Engineer: What is the target?

Analyst: A Knr4/Smi1-like domain-containing protein from Actinomycetes, possibly just one domain of it. The site spans an acidic helical stretch, a helix bearing arginines and nonpolar residues, and nearby loops and strands. All structures and outcomes here are computed, not measured.

Engineer: The target sequence is: MYMSFMDDLANPLIEQGLVDPRAVQGCSDAEITALMQAQGVTSVPHAYYEFLRFGGRNPYWLTHSGEWDYDWLIEAKDLAREIVEDDNRDFADFEGSFVFQTHQGYMFYYFRPADLMSRDPHFWIYKETRQPEDSGMVFTEWLRELADSLPTAIAVRKRLGIE

The starting 84-residue minibinder is: VLTKEEKKAFFRIYNRADREVMREFFKKNGGDYDSFTEEGRLEFFKKAKEKLKKDIKSKKDFDEETKEEMAKMFLLRFDIFPFR

Computed backbone of the complex, before any changes:
């Protein structure tokens, strides 16, 4: 019952042949603890934790966009610091946050300190030269959008000759 | 296959190269990160690919096999507009 969201998200993609089930690799509890320690937090949202457990080690089965695999996220907050400091801002407001994706060196997605205990919070977006903004969606809504967009993303890459 | 440490190095190089090329692109052409067209992203991709190749080539700590694997990883990582 409870694990149905990640199964409901992934199973149709596997059935359609869009996702190889062997590519869906989760993190262990110990690995997630190490990631939280690396980013200086004691919790992450429950929905994000479940995503990591299910298939967040190497999440490129779900999207090609963004950098958010486990090994990179250990260092992702250092990149976020560079982006914020290059904007002449103090990174102090972000120290308690958890950065869950970076994007081509100009943007990162994060959970605010106040949201780390929430089950499925809105995530926030920092883009260089912009004010931080609420994404307007909860983490699971964003995962659903990624899954729904996957066929289009594959088609675009094919049309551009990238794959 | 890249080691854990090589993959992290690749992402650092990739993110810095993309940021540099993207800043140059908008400085020259106007617009911003939200105004990318598909054509603009393809032009950006080509420039970022060349910058990344140059930056990887300049790293003396990587052998040629590692550099080749990093180039493959870049192709897999081509950035499609974030979906919402």
């Amino acid at each position: 019952m409870y694990m149905s969201f990640m199964d409901d998200l992934a199973n149709p993609l596997i059935e359609q042949g869009l996702v190889d089930p062997r590519a869906v690799q989760g993190c262990s509890d110990a690995e997630i603890t190490a990631l939280m320690q690396a980013q200086g937090v004691t919790s992450v949202p429950h929905a994000y934790y479940e995503f990591l457990r299910f298939g967040g080690r190497n999440p490129y089965w779900l999207t090609h966009s963004g950098e958010w695999d486990y090994d990179w996220l250990i260092e992702a907050k250092d990149l976020a610091r560079e982006i914020v400091e290059d904007d002449n801002r103090d990174f102090a407001d972000f120290e308690g946050s958890f950065v869950f994706q970076t994007h081509q060196g100009y943007m990162f997605y994060y959970f605010r300190p106040a949201d780390l205990m929430s089950r499925d919070p809105h995530f926030w977006i920092y883009k260089e030269t912009r004010q931080p903004e609420d994404s307007g969606m909860v983490f699971t809504e964003w995962l659903r959008e990624l899954a729904d967009s996957l066929p289009t993303a594959i088609a675009v890459r094919k049309r551009l000759g990238i794959e | 296959v890249l080691t854990k440490e090589e993959k992290k190095a690749f992402f650092r190089i990739y993110n810095r190269a993309d940021r540099e090329v993207m800043r140059e692109f908008f400085k020259k052409n106007g617009g911003d990160y939200d105004s990318f067209t598909e054509e603009g992203r393809l032009e950006f991709f080509k420039k970022a690919k060349e910058k990344l190749k140059k930056d990887i080539k300049s790293k003396k700590d990587f052998d040629e096999e590692t550099k080749e694997e990093m180039a493959k990883m870049f192709l897999l990582r081509f950035d499609i507009f974030p979906f919402r």

What happens with binder Arg19 to Val plus Arg23 to Asn?

Analyst: The variant is predicted to bind far worse. In the binder's first helix, Arg19 forms salt bridges with target Glu82 and Asp86 and hydrogen-bonds to the Gly105 backbone, while Arg23 pairs with Asp86 and Glu128. With both charges gone, no reliable placement emerges.

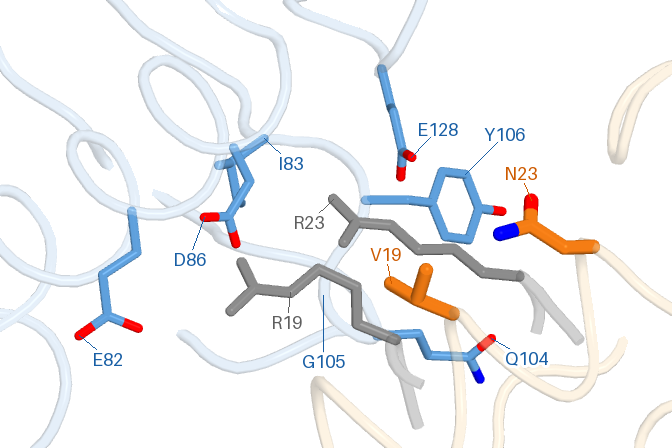
Arg19 to Val and Arg23 to Asn near target Glu82, Asp86 and Glu128, with old side chains gray, new ones orange and target residues blue. Throughout, dashed lines are the polar contacts of just the one model drawn; only those that persist from model to model count as bonds in the text.

Engineer: And Arg19 to Ile with Tyr33 to Gln?

Analyst: The modelled interaction gets much weaker, and the docking is uncertain. Isoleucine cannot form salt bridges, and the binder loop loses the ring that lies against target Tyr106 and Glu128. The two effects cannot be separated.

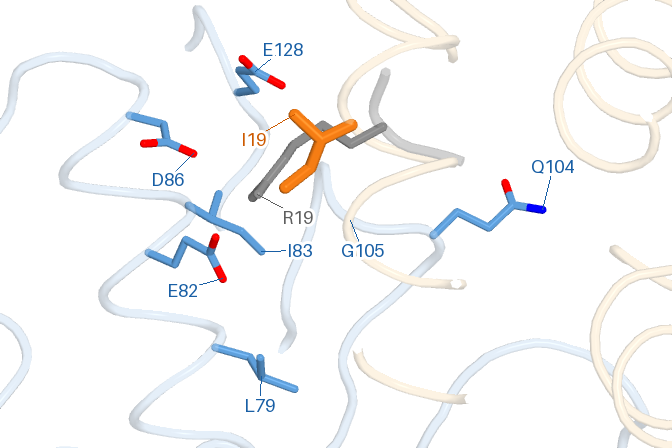
Arg19 to Ile near target Glu82, Asp86 and Gly105.

Engineer: Arg19 to His alone?

Analyst: It comes out far behind in the prediction, again without a dependable pose. This isolates position 19: histidine, shorter and mostly neutral, probably cannot span the target's acids as arginine does.

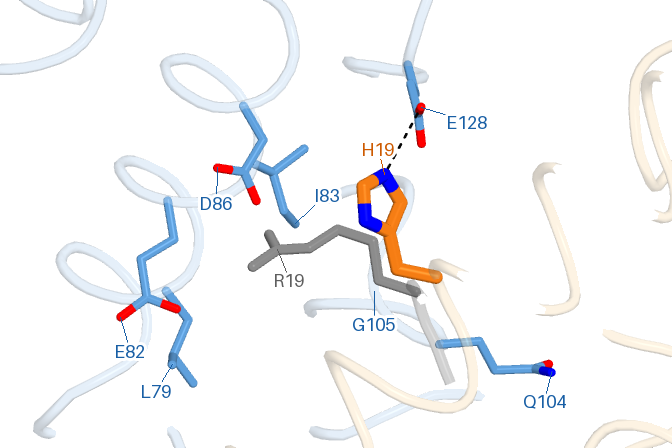
Arg19 to His near target Glu82, Asp86 and Gly105.

Engineer: Arg12 to Glu with Arg19 to Tyr?

Analyst: That is computed to be highly unfavorable, with no settled pose. Binder Arg12 only grazes target Trp72 and Glu75. Glutamate might be repelled there, but losing Arg19 could suffice.

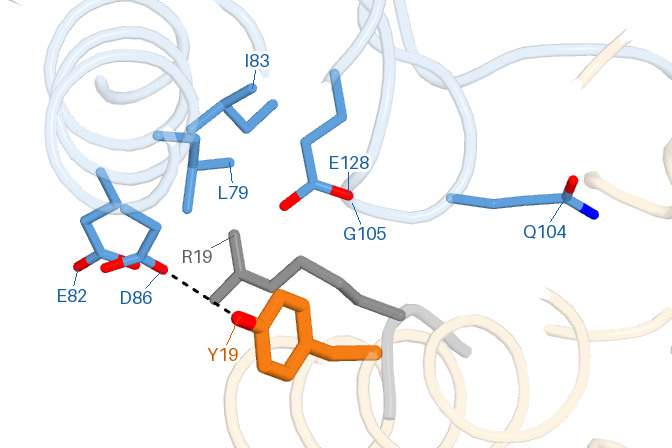
Arg19 to Tyr near target Glu82, Asp86 and Gly105.

Engineer: Met22 to Leu?

Analyst: Predicted binding is about the same. Both nonpolar side chains rest against target Tyr106, so leucine seems to do methionine's job.

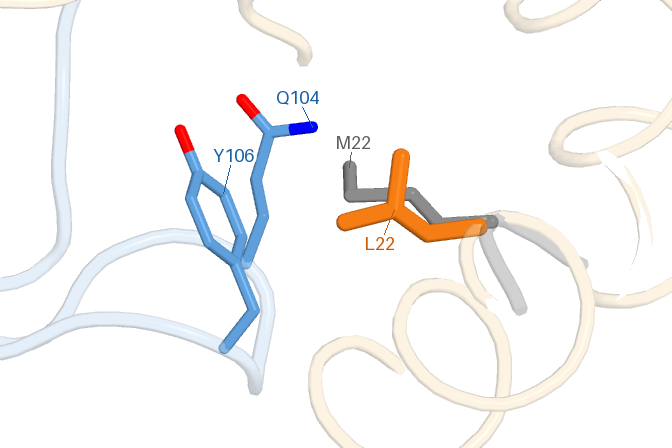
Met22 to Leu beside target Gln104 and Tyr106.

Engineer: Asn15 to Arg with Asp18 to Phe?

Analyst: The prediction comes out roughly level. Binder Asn15 hydrogen-bonds to target Glu67 and the Gln104 and Gly105 backbone. In a shifted pose, arginine keeps the Gly105 bond and gains an Asp86 salt bridge, while Phe18 meets Gln104 as aspartate does. Gains and losses may cancel.

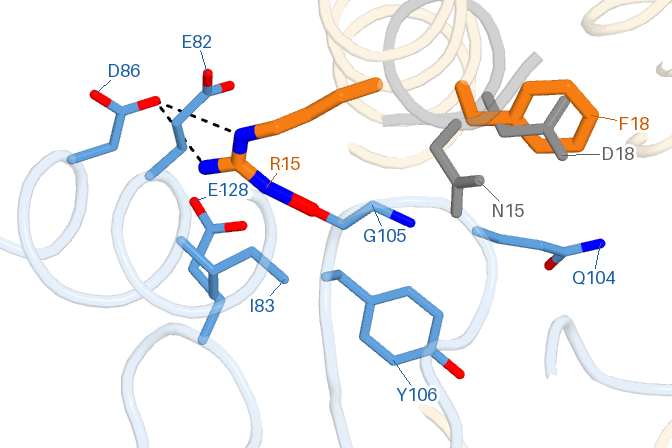
Asn15 to Arg and Asp18 to Phe near target Asp86, Gln104 and Gly105.

Engineer: Asn15 to Tyr?

Analyst: Expected affinity hardly changes. The ring lies against target Leu79, Glu82, Ile83 and Gly105, perhaps making up for asparagine's lost hydrogen bonds.

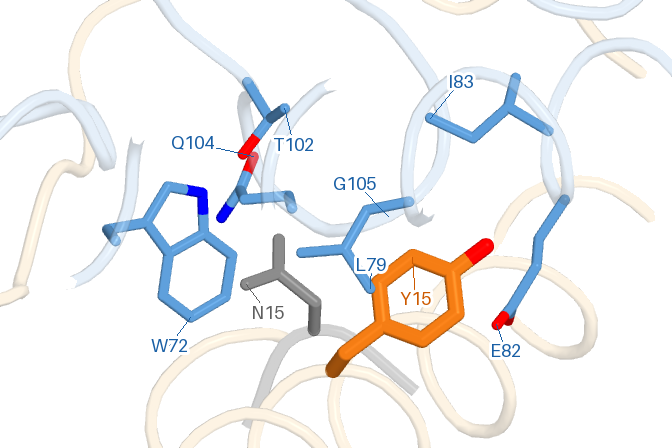
Asn15 to Tyr near target Leu79, Glu82, Ile83 and Gly105.

Engineer: Arg77 to Lys, in the third helix?

Analyst: It is computed to be neutral. Arginine touches target Tyr60 and hydrogen-bonds to the His64 and Gly66 backbone; lysine instead pairs with Asp69. The starting design remains the incumbent.

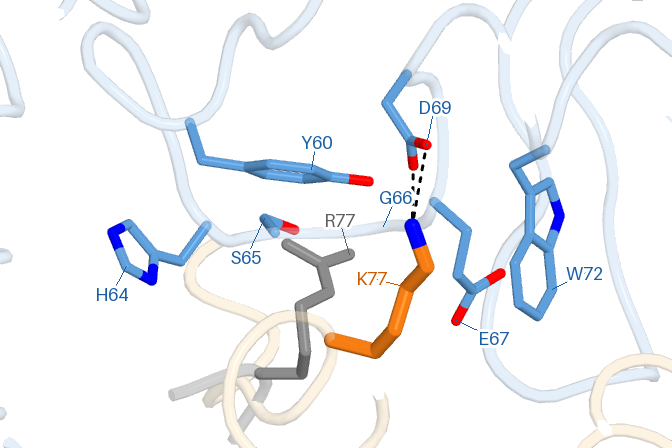
Arg77 to Lys near target Tyr60, His64, Gly66 and Asp69.

Engineer: Phe78 to Leu?

Analyst: This is expected to reduce affinity. The backbone hydrogen bond to target Arg157 survives, but the smaller side chain loses Ile162, a plausible cost despite new contacts elsewhere.

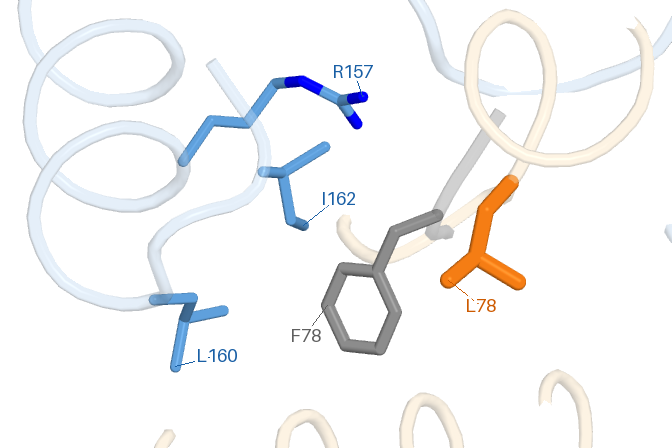
Phe78 to Leu near target Arg157, Leu160 and Ile162.

Engineer: Glu38 to Asp, in the second helix?

Analyst: The modelled interaction gets much stronger, making this the incumbent. Aspartate keeps the salt bridge to target Arg159 and adds contact with Val156. The pose shifts, and binder Phe11 leaves target Glu67 for Asp71, Glu75 and Leu79. The shorter acid may let the whole binder seat better.

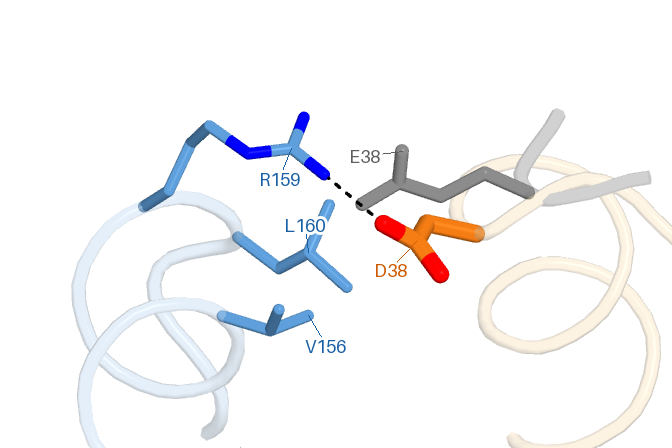
Glu38 to Asp near target Val156, Arg159 and Leu160.

Engineer: With Asp38 carried forward, what about Phe78 to Trp?

Analyst: It is predicted to bind worse. Phe78 has no consistent target contact in the incumbent. Trp78 gains a backbone hydrogen bond to target Arg157, but binder Asn15, Arg19 and Met22 lose contacts. The bulkier ring may disturb the seating.

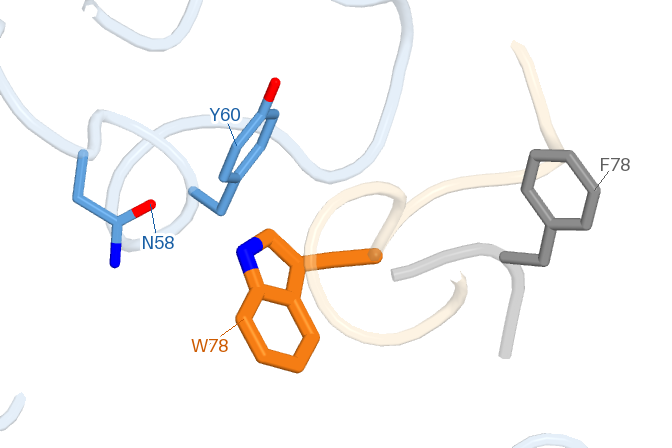
Phe78 to Trp near target Asn58 and Tyr60, with the old binder overlaid on the new pose.

Engineer: Ile80 to Glu?

Analyst: It falls behind in the prediction. Isoleucine leans against target Arg157; glutamate meets His64 instead, without a salt bridge. The pose shifts, and binder Asn15 and Arg23 lose hydrogen bonds. A charge may suit this spot less than a nonpolar group.

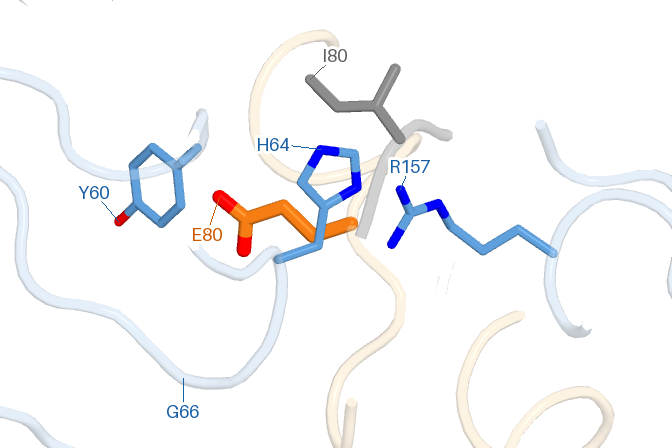
Ile80 to Glu near target Tyr60, His64 and Arg157.

Engineer: Arg12 to Asn?

Analyst: That is expected to reduce affinity sharply. In the incumbent's pose, Arg12 forms salt bridges with target Asp78 and Glu82. Asparagine only brushes Leu79 and seems too small to engage this patch.

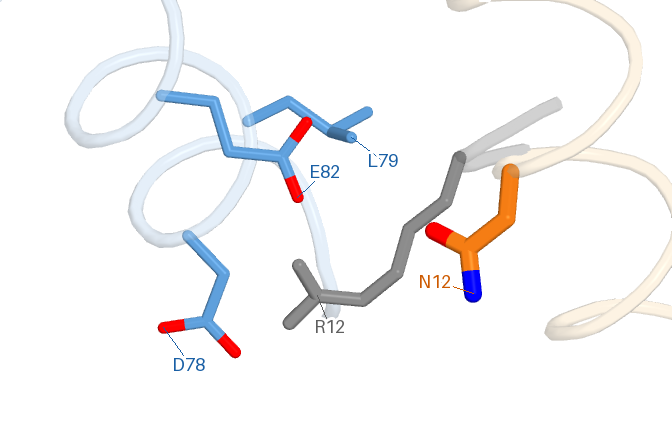
Arg12 to Asn near target Asp78, Leu79 and Glu82.

Engineer: Phe83 to Pro, in the tail?

Analyst: The modelled interaction gets far weaker. Phenylalanine only skims target His64, Ser65, Gly66 and Arg157, whereas proline meets His103. The pose moves, and binder Phe11 loses Asp71, Glu75 and Leu79. Proline's backbone constraint may redirect the tail.

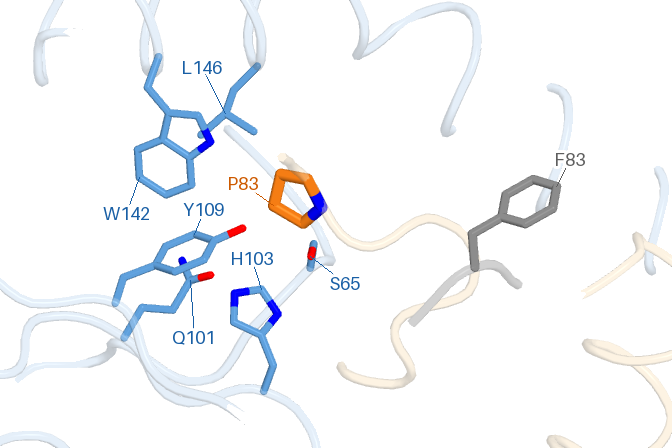
Phe83 to Pro near target Ser65 and His103, with the old binder overlaid on the new pose.

Engineer: Arg84 to Leu?

Analyst: Predicted binding is essentially unchanged. Either terminal residue makes only glancing contact around target Ser65, so little seems at stake.

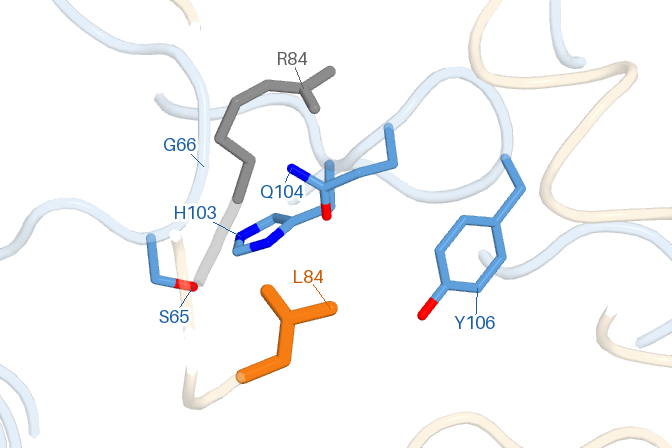
Arg84 to Leu near target Ser65 and Gly66, with the old binder overlaid on the new pose.

Engineer: Arg12 to His with Ile80 to Phe?

Analyst: The pair is expected to enhance affinity and becomes the incumbent. His12 trades salt bridges for hydrogen bonds to target Glu75 and Glu82, and nestles against Asp78 and Leu79. Phe80 leaves target Arg157 for the rings of Tyr60 and His64. Both fits look chemically sensible, but neither mutation can be credited alone.

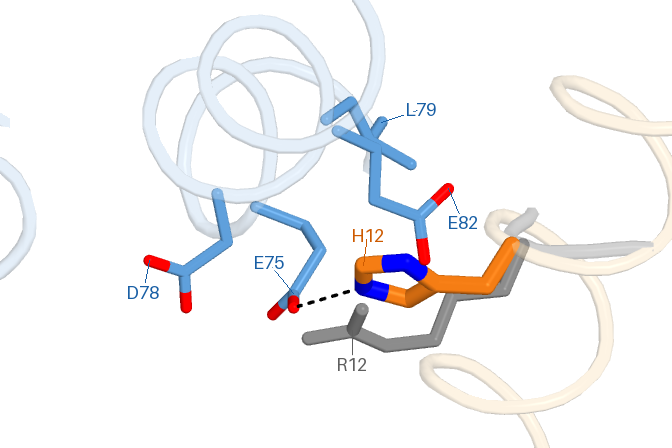
Arg12 to His near target Glu75, Asp78, Leu79 and Glu82.

Engineer: Gly31 to Leu?

Analyst: It is computed to be unfavorable. This binder loop glycine hardly reaches target Arg130, and leucine finds no lasting partner. Binder His12 loses its bond to target Glu75, but the local contacts don't explain the result; the loop may need glycine's flexibility.

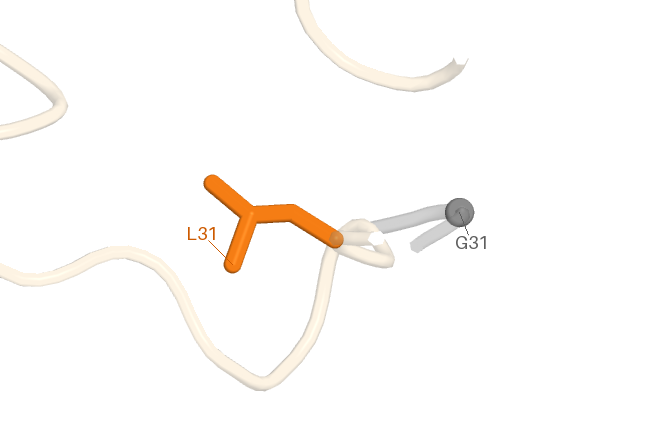
Gly31 to Leu, with the old binder overlaid on the new pose and no target residue close enough to draw.

Engineer: Which design is best overall?

Analyst: The one carrying Glu38 to Asp, Arg12 to His and Ile80 to Phe. It is predicted to bind far better than the start, with a confidently modelled interface.

Its sequence is: VLTKEEKKAFFHIYNRADREVMREFFKKNGGDYDSFTDEGRLEFFKKAKEKLKKDIKSKKDFDEETKEEMAKMFLLRFDFFPFR

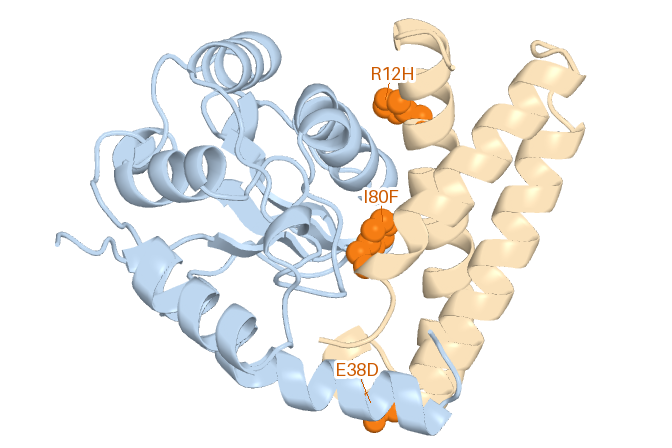
The final complex, with target pale blue, binder pale orange and side chains differing from the start as orange spheres.

Engineer: What does this target want from a binder?

Analyst: The predictions favor arginine at binder position 19, bridging target Glu82 and Asp86, and the shorter acid at 38, facing target Arg159 and Val156. Along the acidic helix, the best model sets binder Phe11 against target Trp72 and Leu79, with a sizeable hydrogen-bond donor at binder position 12. Histidine there is favored together with phenylalanine at 80, beside target Tyr60 and His64.

Binder positions 15, 18, 22, 77 and 84 tolerate the changes tried. The predictions argue against replacing binder Arg19, Gly31 or Phe78, and against asparagine at 12, glutamate at 80 or proline at 83.